# Shaping a minibinder for UBC9, one side chain at a time

The starting design is a helical minibinder of 77 residues, and modelling cannot say with confidence how it sits on its target. That target is UBC9, the enzyme that conjugates SUMO to other proteins. Nothing here rests on a measurement: all structures and effects on binding are predicted.

Target sequence: MSGIALSRLAQERKAWRKDHPFGFVAVPTKNPDGTMNLMNWECAIPGKKGTPWEGGLFKLRMLFKDDYPSSPPKCKFEPPLFHPNVYPSGTVCLSILEEDKDWRPAITIKQELLNEPNIQDPAQAEAYTIYCQNRVEYEKRVRAQAKKFAPS

Starting binder: LRELIDKYATPDQKDDAEILELLISALFQAESSEDRHALLSLTIEIVEESGFILEIYNHYMAVIRRMQAVIRYLEEQ

Here is the predicted structure of the unmutated complex.
């Protein structure tokens, strides 16, 4: 593990605790021995008000590499998300991460990007096909998903 | 010391203590000057910002000064 990556992620943990977007969650995991693991974060992104995503809290894991901040984290929705740019495994397609060079946890996947699929980079056929062919059905599926993932 | 942290530190102070342990461990393992500089700079910043860590240090130094005074007194007998 690079000292630069660890130092940057430690700074981002402290910055997150001081100030973060309302409703967003980003928490480092723990190693089996109980120590903090800054390379693996459990995060949650709230659905944007006024979109079909509203009301949902969408959990994802962010896995940072030793060359961070030079490379983006791997982001994976757990459980997998119905979205054109999310692979069936839950992994987020890299193309939607390239527009923002600020690789802070939980902000890497902006709330707006959930509602703005990139049709040039489909990652799952089911959501992509429905998004392209039947926007009414797509939004119905998204609203059902948001209700399913609503925090209790 | 760990027991005092567990009992009396706020969640933010406990988080700071965990981060410091990681940074210090990484400092002993760092192989490049660049890595050591980044790790040390942040370690110092966190210690200076955390009144909890500084307060424990100051308490410890007060105990040491008291022991030194007792030793000096015994040496003058």
């Amino acid at each position: 593990m690079s000292g630069i990556a660890l130092s940057r992620l430690a700074q981002e943990r402290k910055a997150w605790r001081k100030d973060h977007p309302f409703g967003f969650v980003a928490v480092p995991t723990k190693n089996p021995d109980g120590t903090m693991n800054l390379m693996n974060w459990e995060c949650a992104i709230p659905g944007k008000k006024g979109t079909p995503w509203e009301g949902g809290l969408f959990k994802l894991r962010m896995l940072f590499k030793d060359d961070y901040p030079s490379s983006p984290p791997k982001c994976k929705f757990e459980p997998p998300l119905f979205h054109p740019n999310v692979y069936p495994s839950g992994t987020v397609c890299l193309s939607i991460l390239e527009e923002d060079k600020d690789w802070r946890p939980a902000i890497t996947i902006k709330q707006e990007l959930l509602n703005e699929p990139n049709i040039q980079d489909p990652a799952q056929a089911e959501a992509y096909t429905i998004y392209c062919q039947n926007r009414v059905e797509y939004e119905k599926r998204v609203r059902a998903q948001a209700k399913k993932f609503a925090p209790s | 010391l760990r027991e005092l942290i567990d009992k009396y530190a706020t969640p933010d102070q406990k988080d700071d203590a965990e981060i410091l342990e990681l940074l210090i461990s990484a400092l002993f393992q760092a192989e490049s000057s660049e890595d050591r500089h980044a790790l040390l700079s942040l370690t110092i910043e966190i210690v200076e910002e955390s009144g909890f860590i500084l307060e424990i240090y100051n308490h410890y130094m007060a105990v040491i000064r008291r022991m030194q005074a007792v030793i000096r007194y015994l040496e003058e007998q």

Each variant makes a single change to the best design so far, called the parent, and is compared with it.

1. Our model suggests that valine in place of Ile46, in the binder's third helix, hinders recognition of the target. Valine keeps the branched, oily character of isoleucine but is one carbon smaller. Neither version can be placed reliably on UBC9, so there are no contacts to explain the loss. Ile46 stays.

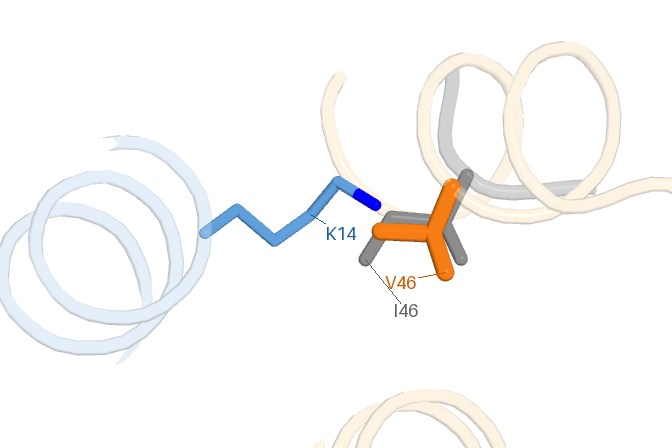
Valine (orange) in place of the binder's Ile46 (gray), with the target's Lys14 in blue. Each close-up shows one of several predicted models, with close polar atoms joined by dashes; only those that persist from model to model count as bonds in the text.

2. For the variant with methionine in place of Ala38, also in the third helix, the predicted verdict is inconsequential. A small methyl group gives way to a long, flexible side chain, yet the binder's position is uncertain both before and after. The extra bulk brings no apparent advantage, and the parent keeps its alanine.

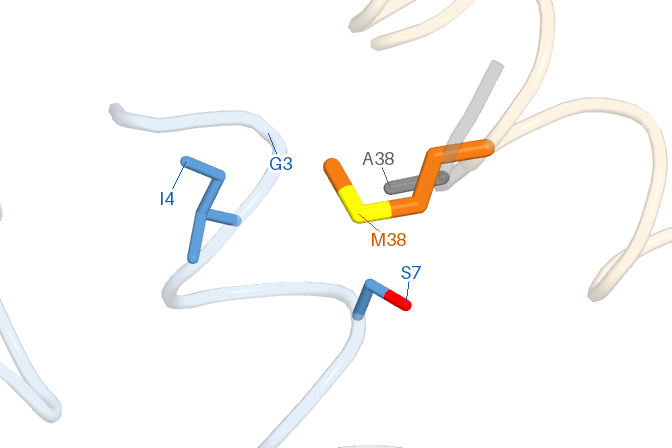
Methionine in place of Ala38, with the target's Gly3, Ile4 and Ser7.

3. Computationally, the binder carrying serine in place of Asp16, in the second helix, binds less favorably than the parent. The change shortens the side chain and removes a negative charge. That charge may matter, but with no dependable picture of either complex, this is only a guess. Asp16 is retained.

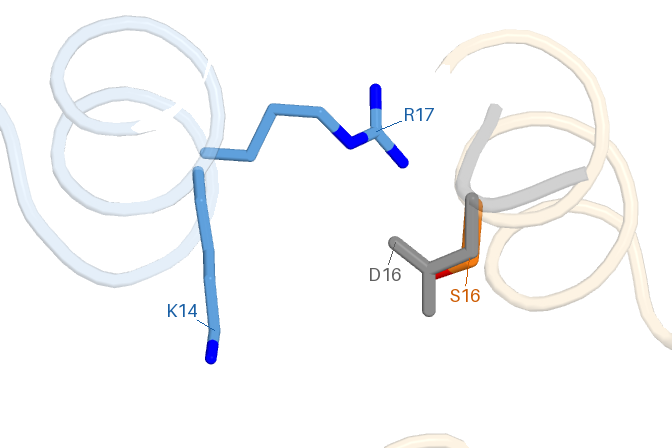
Serine in place of Asp16, with the target's Lys14 and Arg17.

4. Methionine in place of Leu22, in the parent's second helix, leaves predicted binding about where it was. This variant does settle into a defined position, with the methionine resting against the target's Leu38. An identifiable hydrophobic contact is not enough to make it a better design, and the change is not carried forward.

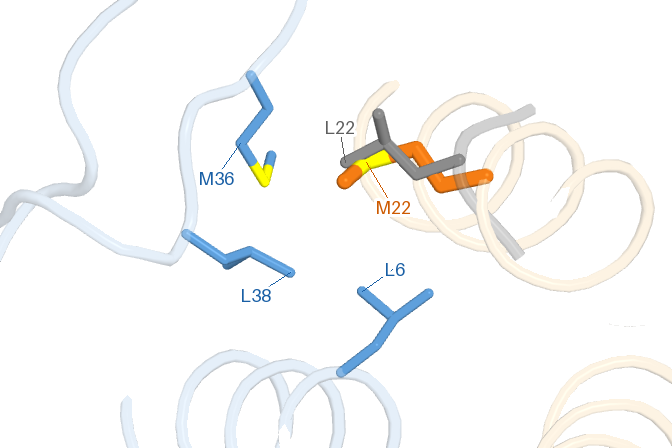
Methionine in place of Leu22, with the target's Leu6, Met36 and Leu38.

5. As far as predicted binding goes, valine in place of Leu22 is beneficial. Where the parent has no clear placement, this variant docks with Val22 against the target's Met36. Leucine, methionine and valine are all hydrophobic, so the difference probably lies in size and shape: a compact side chain may let the second helix seat better than either longer one does. This variant becomes the parent.

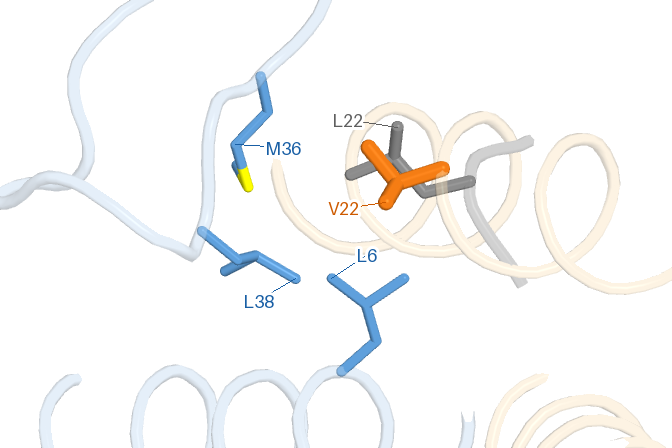
Valine in place of Leu22, with the target's Leu6, Met36 and Leu38.

6. Our model suggests that tryptophan in place of Asp15, in the second helix, severely hinders recognition of the target. In the parent, Asp15 forms salt bridges with the target's Arg13 and Arg17 and also lies against Arg17. With tryptophan, the binder no longer has a well-defined position. A large, neutral ring cannot replace that charge pairing and may also crowd the arginines. The change is dropped.

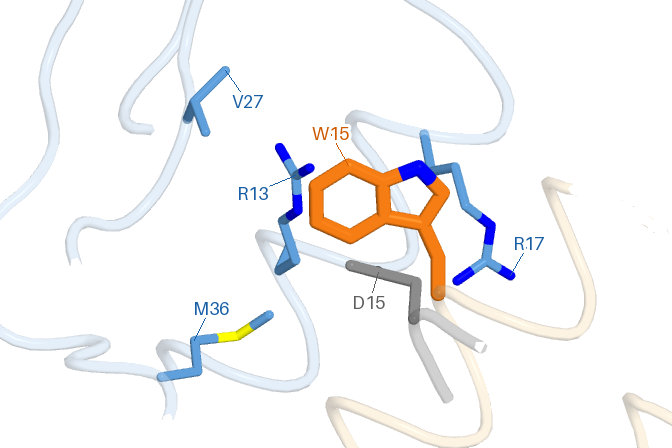
Tryptophan in place of Asp15, with the target's Arg13, Arg17, Val27 and Met36.

7. For tryptophan in place of Asp16, the computed verdict is strongly detrimental. The current parent shows what this aspartate does: it makes salt bridges to Lys14 and Arg17 on a target helix. The tryptophan variant cannot be placed with any certainty. Since small serine and bulky tryptophan both fare worse than aspartate, the missing negative charge is the likeliest common cause. Asp16 stays.

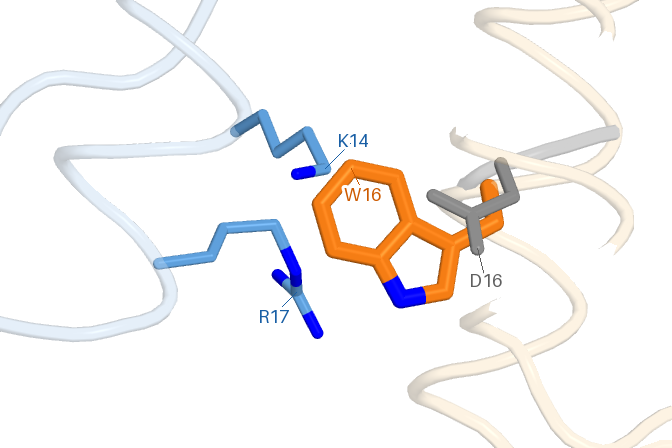
Tryptophan in place of Asp16, with the target's Lys14 and Arg17.

8. Computationally, the binder with valine in place of Ile19, in the second helix, binds far less favorably than the parent. Ile19 nestles against the target's Arg13 and Met36, and trimming it by a single carbon leaves the whole docking arrangement in doubt. The isoleucine seems to fill a space that valine cannot, so the parent keeps it.

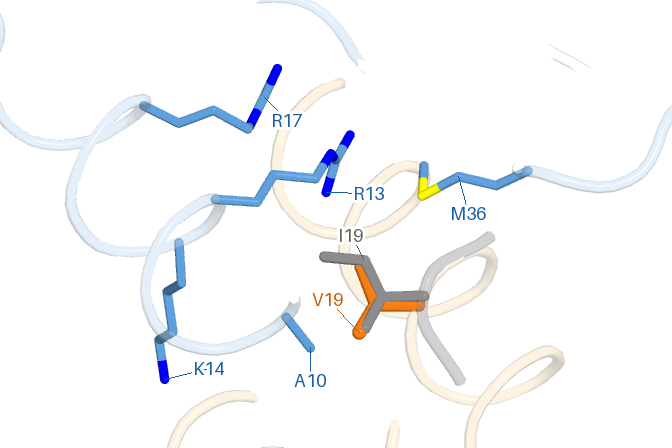
Valine in place of Ile19, with the target's Ala10, Arg13, Lys14, Arg17 and Met36.

9. Glutamate in place of Asp15, when put into the parent, shifts predicted binding favorably. The salt bridges to the target's Arg13 and Arg17 survive, and the longer side chain now lies along Arg13 and Met36 as well as Arg17. Nearby, the binder's Ile19 gives up its contact with Arg13. The added methylene group appears to provide more packing while preserving the charge pairing. The new parent carries Glu15 and Val22.

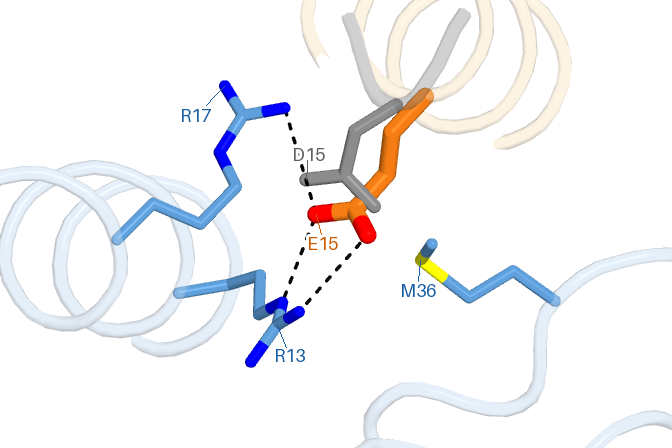
Glutamate in place of Asp15, with the target's Arg13, Arg17 and Met36.

10. As far as modelled binding goes, valine in place of Glu18, in the second helix, is highly detrimental. Glu18 forms a salt bridge with Lys30 on a target strand, whereas valine touches the target's Met36. Farther away, the binder's Asp12 loses its backbone hydrogen bond to target Arg17, and the binder's Glu49 loses its salt bridge to target Lys14. The new hydrophobic contact seems poor compensation for these polar ones, and Glu18 remains.

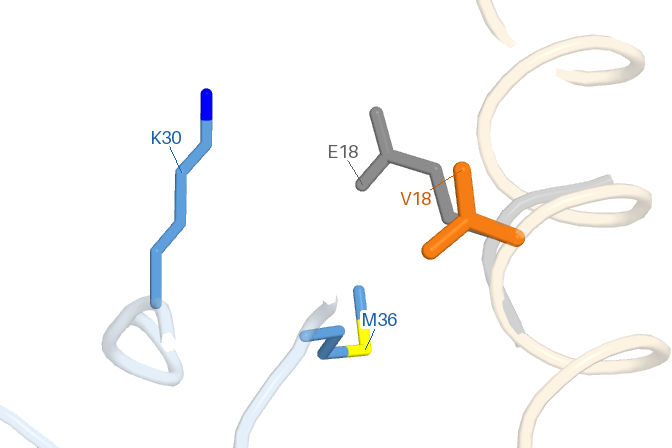
Valine in place of Glu18, with the target's Lys30 and Met36.

11. Our model suggests that glutamine in place of Glu15 hinders recognition of the target. Glutamine has nearly the same shape but no charge, so the salt bridges to the target's Arg13 and Arg17 become hydrogen bonds, and only the packing against Arg13 persists. Elsewhere, the binder's Ile19 regains contact with Arg13, while its Leu42 parts from target Ala10. The comparison points to the charge itself as valuable, and Glu15 is kept.

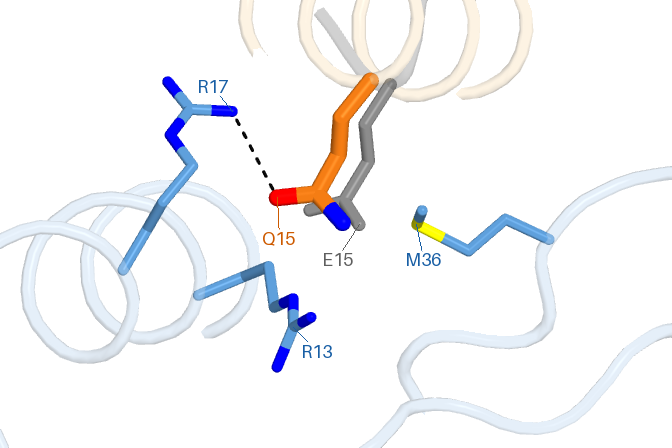
Glutamine in place of Glu15, with the target's Arg13, Arg17 and Met36.

12. For asparagine in place of Glu15, the predicted verdict is detrimental. Shorter and neutral, asparagine makes no salt bridges and only leans on the target's Arg17. That arginine also loses its backbone hydrogen bond and packing with binder Asp12, and its salt bridge with binder Asp16. The binder gains contacts from Glu18 to target Met36 and from Ile19 to target Arg13 and Lys14, but these apparently cannot offset the weakened network around Arg17. The parent stands.

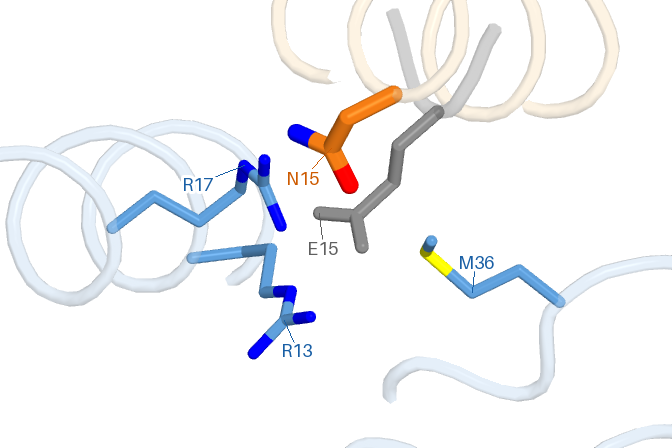
Asparagine in place of Glu15, with the target's Arg13, Arg17 and Met36.

13. Computationally, the binder carrying tyrosine in place of Ile19 binds much less favorably than the parent. Isoleucine sits against the target's Met36 in this parent, and with tyrosine no trustworthy arrangement emerges. Taken with the valine result, this suggests a closely fitted site that tolerates neither a smaller side chain nor a large aromatic one. Ile19 stays.

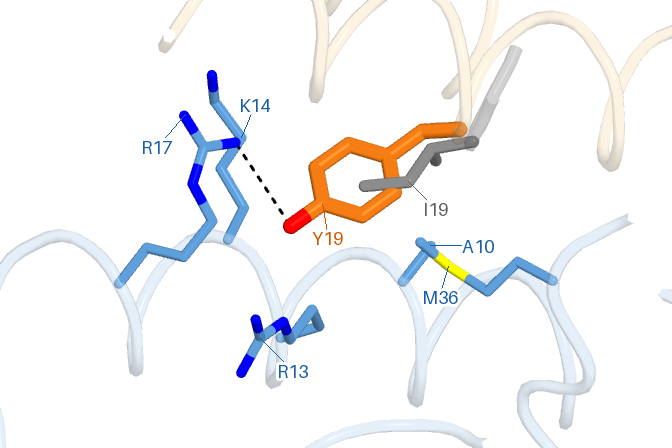
Tyrosine in place of Ile19, with the target's Ala10, Arg13, Lys14, Arg17 and Met36.

14. Glutamate in place of Asp12, in the parent's second helix, leaves computed binding essentially unchanged. Asp12 meets the target's Arg17 through a backbone hydrogen bond, packing and a salt bridge, and glutamate keeps only the hydrogen bond. The lost contacts may matter little because the binder's Glu15 and Asp16 also pair with that arginine. With nothing gained, the parent keeps Asp12.

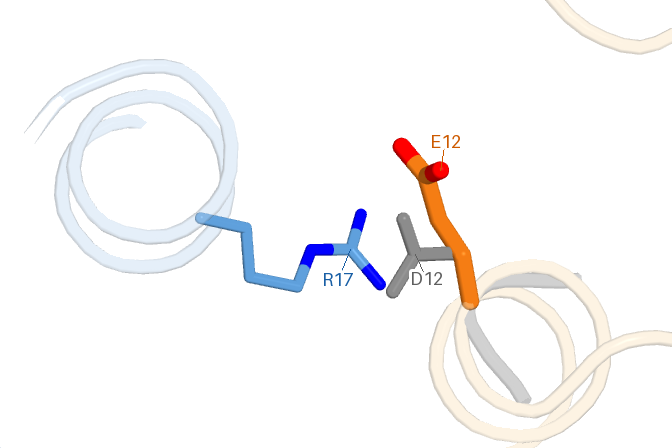
Glutamate in place of Asp12, with the target's Arg17.

15. As far as predicted binding goes, methionine in place of Leu42, in the third helix, is strongly beneficial. Leucine touches the target's Ser7, Ala10 and Gln11, while methionine touches only Ser7 and Gln11, so the local contacts do not explain the gain. Elsewhere, binder Ile19 picks up target Ala10 and Arg13, and binder Leu23 reaches target Leu6, although the salt bridge from binder Glu49 to target Lys14 is lost. The flexible, unbranched methionine may let the neighboring helix settle more snugly. Met42 joins Glu15 and Val22 in the parent.

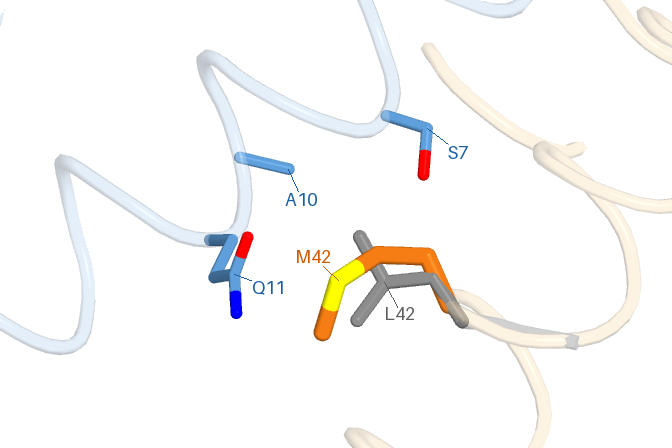
Methionine in place of Leu42, with the target's Ser7, Ala10 and Gln11.

16. Our model suggests that aspartate in place of Ser50, in the third helix, greatly hinders recognition of the target. Serine only grazes the target's Lys14, and aspartate makes no lasting target contact despite its complementary charge. Binder Met42 gains contact with target Ala10 and Lys14, and binder Glu49 recovers its salt bridge to Lys14, but binder Ile19 comes away from target Ala10 and Arg13. This partly reverses the previous rearrangement, suggesting that a well-seated Ile19 is worth more than those gains. Ser50 is retained.

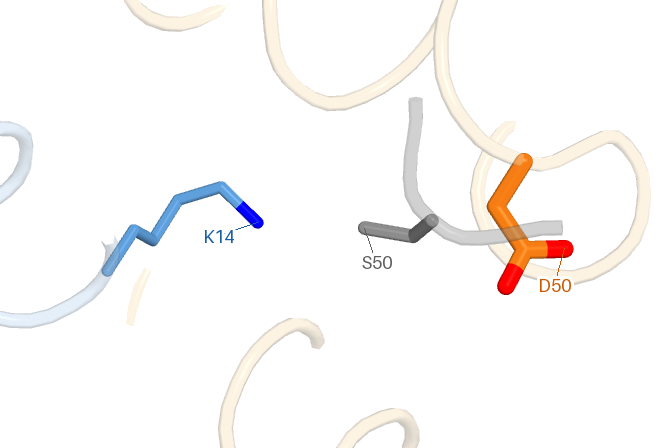
Aspartate in place of Ser50, with the target's Lys14.

The best design overall is variant 15, which combines valine in place of Leu22, glutamate in place of Asp15 and methionine in place of Leu42. It is predicted to bind far better than the starting design, and its interface is modelled with confidence.

Final binder: LRELIDKYATPDQKEDAEILEVLISALFQAESSEDRHALLSMTIEIVEESGFILEIYNHYMAVIRRMQAVIRYLEEQ

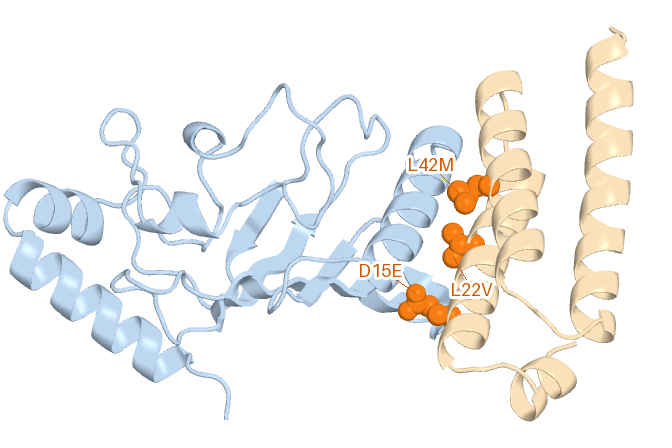
The whole final complex, with UBC9 in pale blue, the binder in pale orange and the side chains that differ from the start as orange spheres.

What does UBC9 want from a binder? The predictions first favor acidic side chains along the binder's second helix, facing the target's basic patch. Glu15 pairs with target Arg13 and Arg17, Asp16 with target Lys14 and Arg17, and Glu18 with target Lys30. At position 15, both charge and reach appear to count, making glutamate the best of the residues tried. Position 12, with its backbone hydrogen bond to Arg17, accepts either aspartate or glutamate.

Beside those charges, the predictions favor hydrophobic side chains of well-matched size. Isoleucine at position 19 fits against target Ala10, Arg13 and Met36, compact valine at 22 meets target Leu6 and Met36, and Leu23 covers target Leu6 and Ala10. On the third helix, flexible methionine is preferred at 42, against target Ser7 and Gln11, and isoleucine at 46, against target Lys14. The binder's Asp35, Ala38 and Leu39 complete the interface around target Gly3, Ile4 and Ser7, though these variants say little about what is best there.

The predictions argue against removing the negative charge at binder positions 15, 16 or 18, putting large aromatic rings at 15, 16 or 19, shortening the isoleucines at 19 or 46, and placing aspartate at 50. Overall, they favor a binder that keeps the acids of its second helix paired and Ile19 closely seated against the target.